# Side-chain requirements for a minibinder against a Loktanella Hpt domain-containing protein

The site on this Hpt domain-containing protein from Loktanella poses a mixed chemical problem. A binder must satisfy the backbone hydrogen bonds of an exposed strand while covering a helical surface where small nonpolar side chains lie among charged ones.

The target sequence is: MNTVTVLECNRSPLMDPAPLSEIYRDLGDKVAEETICRALEDLAIRLNRLQDIRAIAEFDELTRQANRMAAVAQGIGLTEVSTAARHVAVCAQQKNGVALEATLCRLERGFDLAISQVWDFRDF

The starting minibinder, of 67 residues, is: MEPEELRELIKELQALQEILIEGEPTEEERKRIKEVADKAASILENDPEAAEAFKLAFDDDLIIRIN

Predicted starting complex, target first:
């Protein structure tokens, strides 16, 4: 009766804009957009690969590939994707199946949101 | 709890997080928020493994409080 459950919601920034700003500055709009689109396509492929590797329980490979995805994401400023991928790698190394599923959910959602953020950045 | 049950709960919470960030939930959304928050609070209180997984899924971006 007197107990109330409350969801308190905050969201850290999904990306650091500096890497994208640098790419646009160095390459110009057209080449930068092509480069960024290729990087997003690469990340999508890597995410699918992580799901495939997880399905066959190759935890050492999952750890390596998750860390590689995190590095690629960090390189274009997708900090939420990078963080989630690092958590996947840690959980894979520990063979912690429950936490691994949770961190994969975070990574999947983080990538979907990152696509929207990159589009918003383009419009600036 | 089973990994698949946790995955479903996390996806529900992710959707609610977006509603809360946008602000001004509808009455139906408020009811859904209440139902999922109560379910999540019960699970996290009774399952330390799920509580750890929840923390990794959200860090400090989503916090469940019982007042």
């Amino acid at each position: 009766m007197n107990t109330v459950t409350v969801l308190e919601c905050n969201r850290s920034p999904l990306m650091d804009p500096a890497p994208l700003s640098e790419i646009y500055r160095d390459l110009g709009d057209k080449v930068a957009e092509e480069t960024i689109c290729r990087a997003l396509e690469d990340l999508a492929i890597r995410l699918n690969r992580l799901q495939d590797i997880r399905a066959i329980a190759e935890f050492d490979e999952l750890t390596r590939q998750a860390n590689r995805m995190a590095a690629v994401a960090q390189g274009i400023g997708l900090t939420e994707v990078s963080t989630a991928a690092r958590h996947v790698a840690v959980c894979a190394q520990q063979k912690n199946g429950v936490a691994l599923e949770a961190t994969l959910c975070r990574l999947e959602r983080g990538f979907d949101l990152a696509i929207s953020q990159v589009w918003d950045f383009r419009d600036f | 709890m089973e990994p698949e049950e946790l995955r479903e709960l996390i996806k529900e919470l992710q959707a609610l997080q977006e509603i809360l960030i946008e602000g001004e939930p509808t009455e139906e959304e408020r009811k859904r928020i209440k139902e999922v928050a109560d379910k999540a609070a019960s699970i996290l209180e009774n399952d330390p493994e799920a509580a750890e997984a929840f923390k990794l899924a959200f860090d400090d971006d989503l916090i469940i409080r019982i007042n």

All structures and binding outcomes described here are predicted, and none has been measured. The binder meets the site with three helices and a terminal strand that pairs with the target's strand. Each trial alters the best design so far, called the incumbent, and is judged against it.

## 1. Histidine in place of Gln17

Histidine in place of Gln17, in the binder's first helix, is computed to be favorable. The glutamine rests against target Cys9. Histidine keeps that contact, lies against target Arg109, and hydrogen-bonds to both Arg109 and the backbone of target Asn10. Its ring probably suits the position by offering polar atoms and a flat surface together. His17 is carried forward.

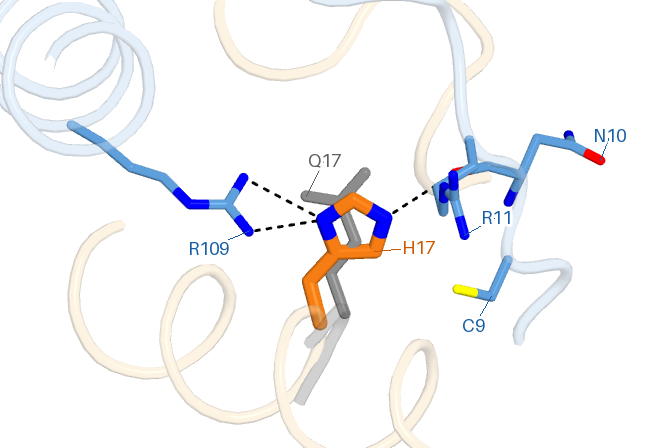
Histidine (orange) in place of Gln17 (gray), with target Cys9, Asn10, Arg11 and Arg109 in blue. Dashes in these pictures mark polar contacts in a single prediction; the discussion ignores those that don't recur across predictions.

## 2. Glutamate in place of Ala37

With glutamate in place of Ala37, in the second helix, computed binding goes down. Alanine touches target Leu7, whereas glutamate meets Val4 and Val6, and the backbone pairing between the strands shifts. A long, charged side chain appears to displace the target strand, and the incumbent stands.

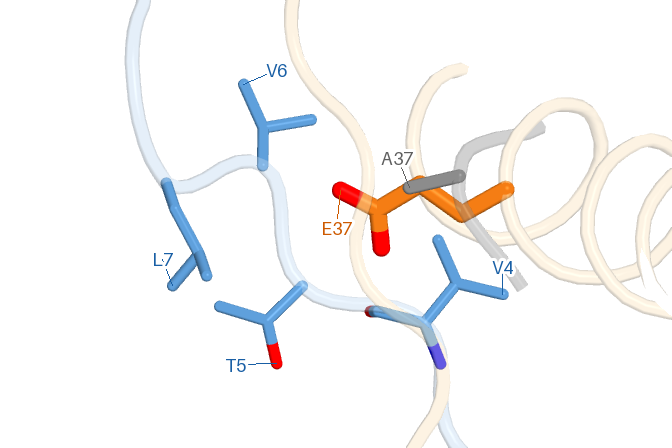
Glutamate in place of Ala37, with target Val4 through Leu7.

## 3. Valine in place of Ile21

Valine in place of Ile21 leaves predicted affinity about the same. Both side chains contact target Arg11 from the first helix, so the extra carbon of isoleucine seems to contribute little. The replacement is not adopted.

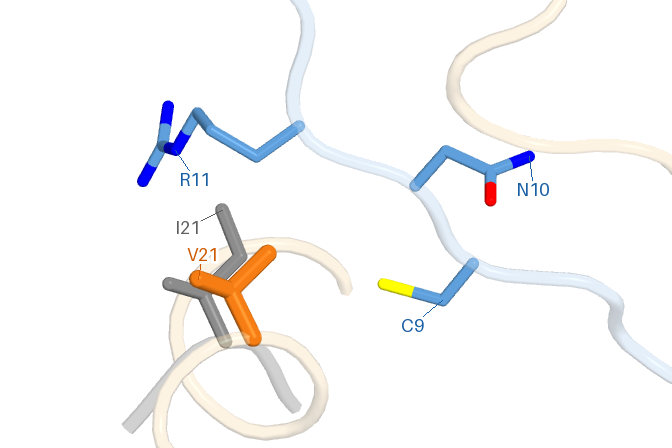
Valine in place of Ile21, near target Cys9, Asn10 and Arg11.

## 4. Tyrosine in place of Ile64

Tyrosine in place of Ile64, on the binder's strand, is strongly disfavored by the calculation. Isoleucine sits against target Leu7, but tyrosine lies on Val4 and Val6. Binder Ala37 also loses Leu7, and His17 loses its hold on target Arg109. The bulky ring probably fits poorly enough to disturb the wider interface. Ile64 stays.

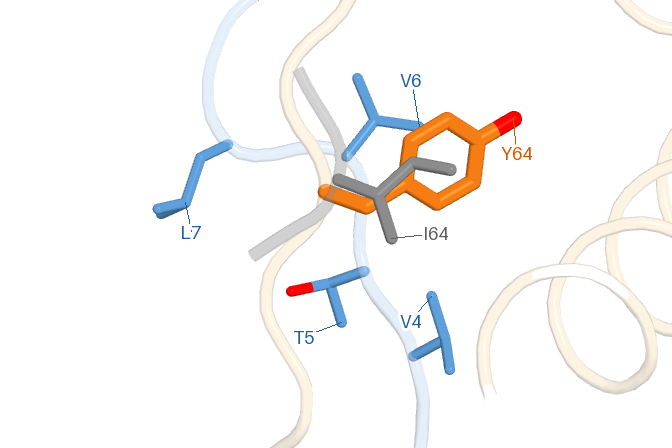
Tyrosine in place of Ile64, with target Val4 through Leu7.

## 5. Leucine in place of Ile21 and glutamine in place of Asn67

Together, leucine in place of Ile21 and glutamine in place of Asn67 are expected to enhance affinity. Leucine keeps the contact with target Arg11 and adds Asn10. At the end of the binder's strand, glutamine preserves the backbone hydrogen bond with target Val4 and also reaches Val6. Either added contact could account for the gain, and both replacements enter the incumbent.

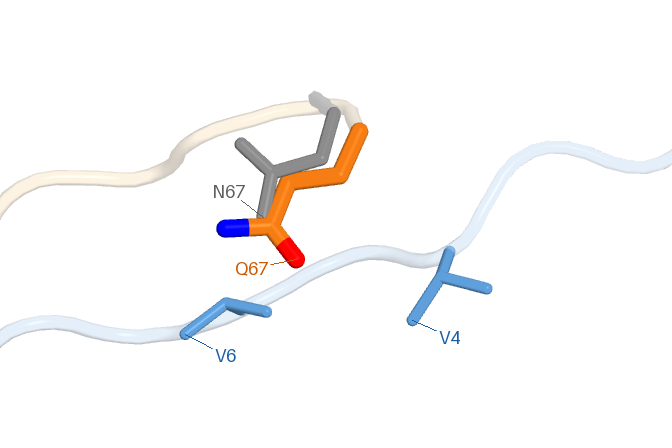
Glutamine in place of Asn67, beside target Val4 and Val6.

## 6. Tryptophan in place of Gln14

Computed binding goes down sharply with tryptophan in place of Gln14. From the first helix, glutamine hydrogen-bonds to the backbone of target Cys105 and, through its own backbone, to target Arg109. Tryptophan still touches Arg109 but makes neither bond, and binder His17 parts from that arginine. The large indole may crowd this polar cluster, and it is discarded.

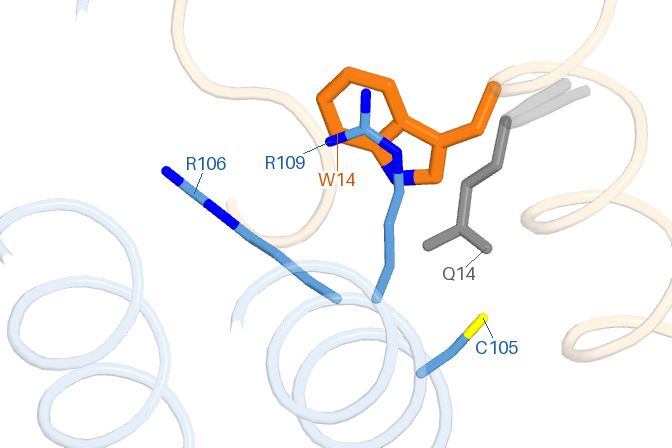
Tryptophan in place of Gln14, with target Cys105, Arg106 and Arg109.

## 7. Arginine in place of Asp59

Arginine in place of Asp59, in the loop before the binder's strand, is computed to be roughly neutral. Aspartate forms a salt bridge with target Arg106. Arginine pairs with target Glu80 instead, while lying against the like-charged Arg106. The gains and losses may cancel, and Asp59 remains.

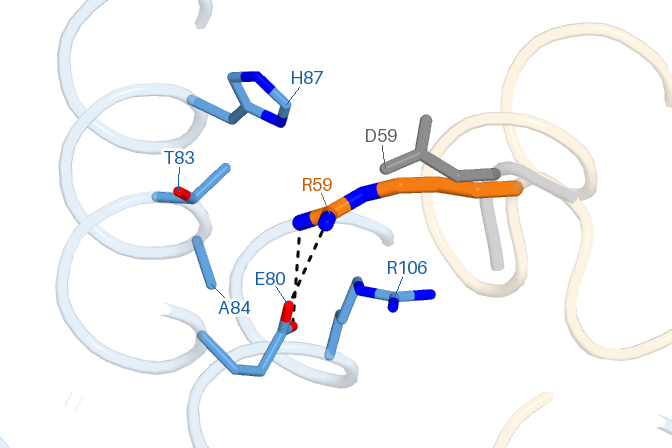
Arginine in place of Asp59, near target Glu80, His87 and Arg106.

## 8. Asparagine in place of Ala37

Asparagine in place of Ala37 is expected to reduce affinity greatly. In this incumbent, alanine touches target Thr5 and Leu7. Asparagine keeps only Thr5, and binder Asp38 loses its hydrogen bond to that threonine. Glutamate also gave up Leu7, which suggests that the position suits a small nonpolar group. Alanine is retained.

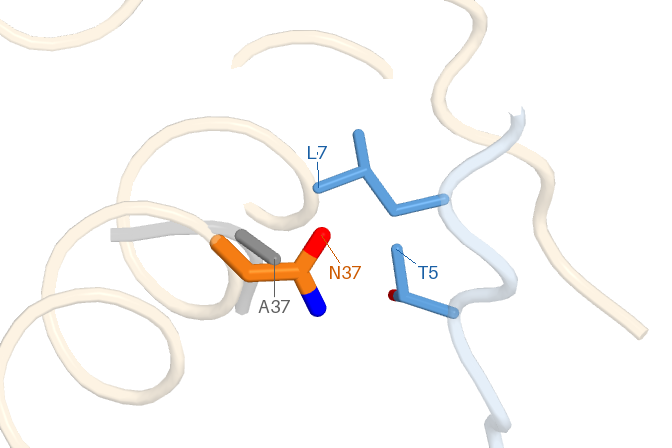
Asparagine in place of Ala37, beside target Thr5 and Leu7.

## 9. Leucine in place of His17

Leucine in place of His17 is computed to be highly unfavorable. It still meets target Cys9, but loses contact with Arg109 and cannot hydrogen-bond to that residue or to the target's Asn10 backbone. Nonpolar bulk alone seems inadequate here, and histidine stays.

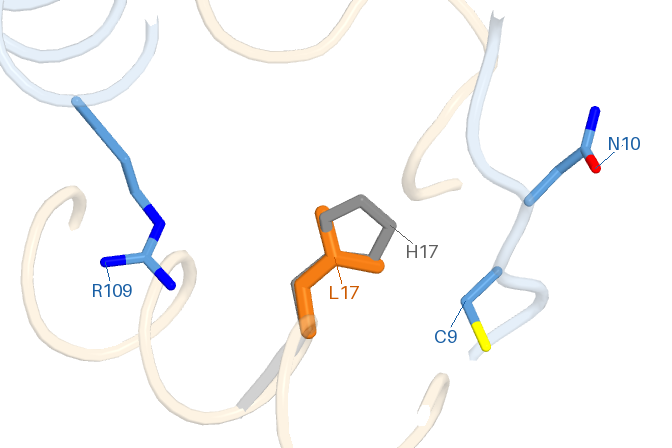
Leucine in place of His17, with target Cys9, Asn10 and Arg109.

## 10. Tyrosine in place of Asp59

With tyrosine in place of Asp59, computed binding hardly moves. The salt bridge to target Arg106 gives way to contacts with target Thr83, His87 and Arg106, including a hydrogen bond to His87. Binder Leu56 meanwhile loses its own contact with His87. The exchange appears even, and the incumbent is unchanged.

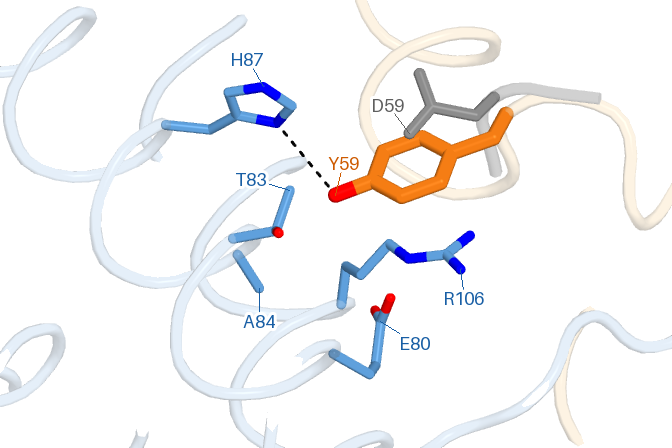
Tyrosine in place of Asp59, near target Thr83, His87 and Arg106.

## 11. Glutamine in place of His17 and serine in place of Glu52

The combination of glutamine in place of His17 and serine in place of Glu52 is disfavored by the calculation. Here glutamine keeps the Cys9 contact and the hydrogen bonds to target Asn10 and Arg109, but lacks the ring's packing against the arginine. In the third helix, Glu52 only grazes target Asn96, and serine finds no lasting partner. A role for the lost packing would agree with the first trial, although the serine may also contribute. Neither replacement is kept.

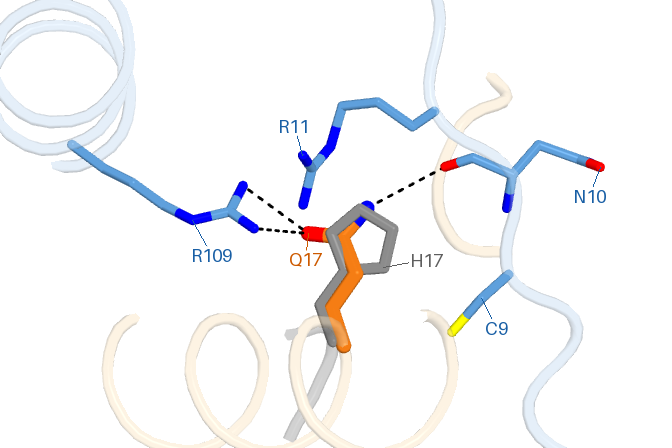
Glutamine in place of His17, with target Cys9, Asn10, Arg11 and Arg109.

## 12. Methionine in place of Leu6

Computed binding goes up with methionine in place of Leu6, early in the first helix. Leucine contacts target Val98, while methionine spans Val98 and Ala102. The longer, flexible chain probably covers this nonpolar patch more fully, although binder Leu20 loses contact with target Leu7. Met6 joins the incumbent.

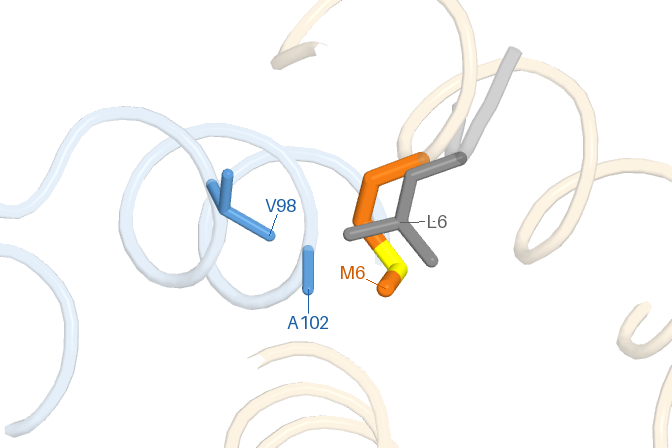
Methionine in place of Leu6, beside target Val98 and Ala102.

## 13. Tryptophan in place of Glu2

Tryptophan in place of Glu2 is expected to have little effect on affinity. Either residue, at the binder's amino end, merely brushes target Val98, so the added aromatic surface apparently has little to cover. Glu2 remains.

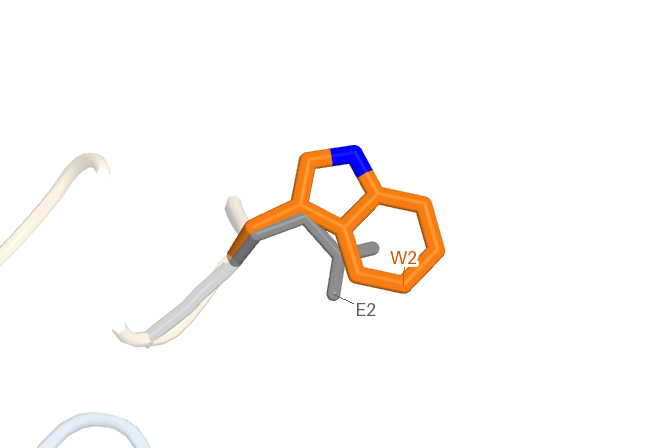
Tryptophan in place of Glu2, with no target residue near enough to be drawn.

## 14. Alanine in place of Glu49 and leucine in place of Asp59

Alanine in place of Glu49, together with leucine in place of Asp59, is computed to be very unfavorable. Shortening the third-helix glutamate removes its contact with target Val98, and leucine exchanges the salt bridge with target Arg106 for a glancing contact. Other replacements of Asp59 were tolerated, but they found new partners, so the loss cannot be assigned to either position alone. The incumbent stands.

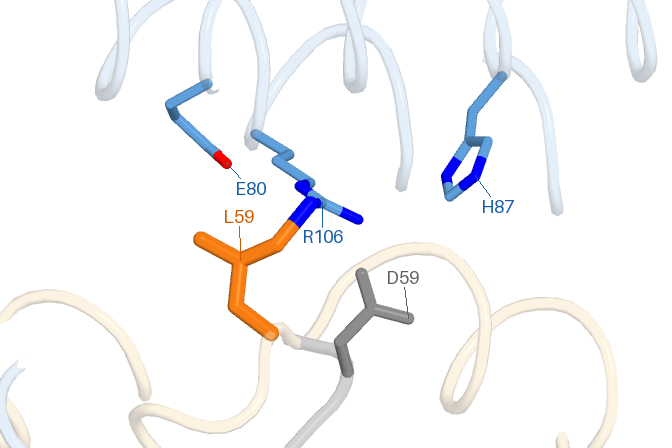
Leucine in place of Asp59, near target Glu80, His87 and Arg106.

## 15. Leucine in place of Ala57

Leucine in place of Ala57, in the third helix, is heavily disfavored by the calculation. It keeps alanine's contact with target Ala102 and adds Arg106. However, binder Pro3, Met6 and Lys11 lose target Val98, Ala102 and Cys105, respectively. The extra bulk may wedge the first helix away, and Ala57 is retained.

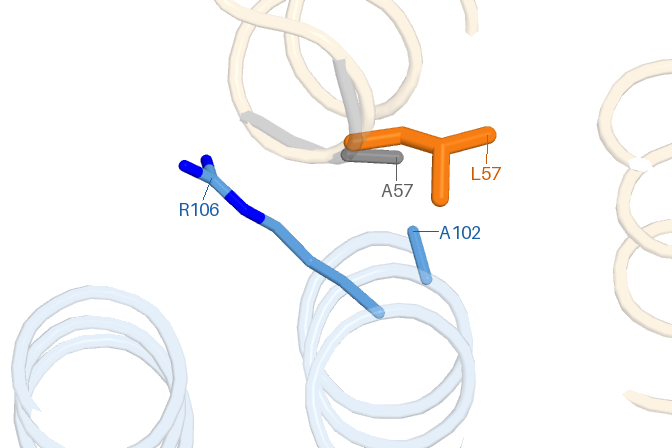
Leucine in place of Ala57, beside target Ala102 and Arg106.

## 16. Leucine in place of Asp38

Predicted affinity is essentially unchanged by leucine in place of Asp38, in the second helix. Aspartate hydrogen-bonds to target Thr5, whereas leucine makes no persistent contact, so that bond seems dispensable. The replacement is not adopted.

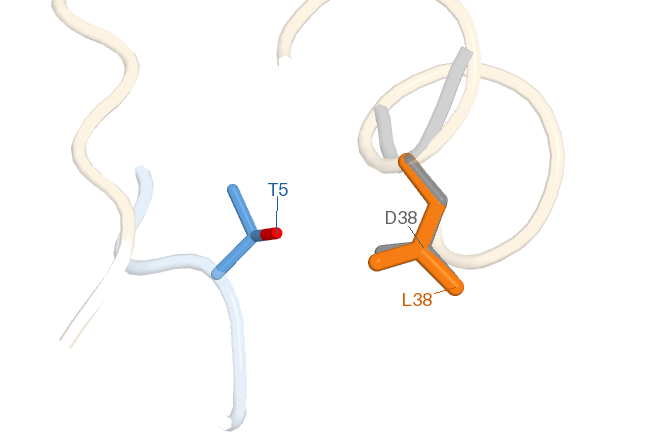
Leucine in place of Asp38, near target Thr5.

## 17. Lysine in place of Arg65

Lysine in place of Arg65 is neither favored nor disfavored by the calculation. On the binder's strand, both residues form a backbone hydrogen bond with target Val6 and a salt bridge with target Glu8. Either cation appears to serve, and arginine stays.

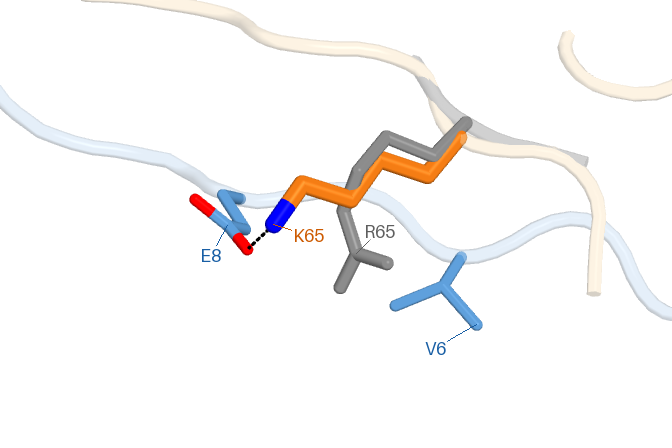
Lysine in place of Arg65, beside target Val6 and Glu8.

## The final design and what the target favors

The best design overall is: MEPEEMRELIKELQALHEILLEGEPTEEERKRIKEVADKAASILENDPEAAEAFKLAFDDDLIIRIQ

It carries methionine in place of Leu6, histidine in place of Gln17, leucine in place of Ile21 and glutamine in place of Asn67. Its computed binding is far better than that of the starting design, and its interface is predicted with confidence.

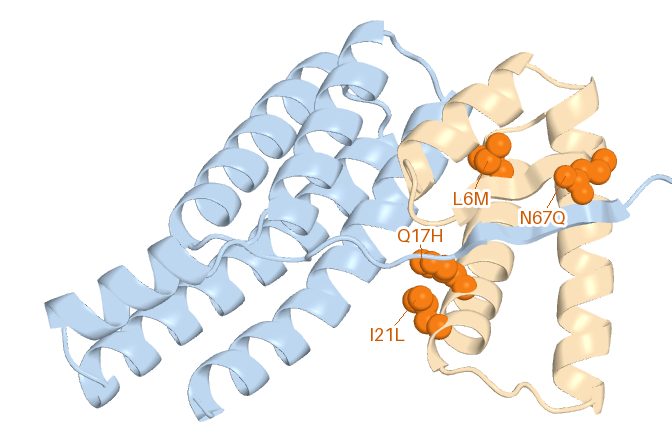
The final complex, with the target pale blue, the binder pale orange and side chains that differ from the start as orange spheres.

Along the binder's first helix, the predictions favor a flexible nonpolar side chain at position 6, over target Val98 and Ala102. Near target Arg109 they favor hydrogen-bonding residues, glutamine at 14 and histidine at 17, and disfavor tryptophan and leucine at those respective positions.

Along the target's strand, the favored design maintains backbone pairing through binder positions 63, 65 and 67, with a cation at 65 opposite target Glu8. It places a small alanine at 37 and an aliphatic isoleucine at 64 against target Leu7. Binder Leu21 and Gln67 are favored as a pair.

Binder positions 2, 38 and 59 tolerate the single replacements tried, although removing the contacts of Glu49 and Asp59 together is predicted to be costly. The calculations argue especially against larger polar residues at 37, an aromatic ring at 64 and added bulk at 57, where a bigger side chain comes with lost contacts elsewhere in the interface.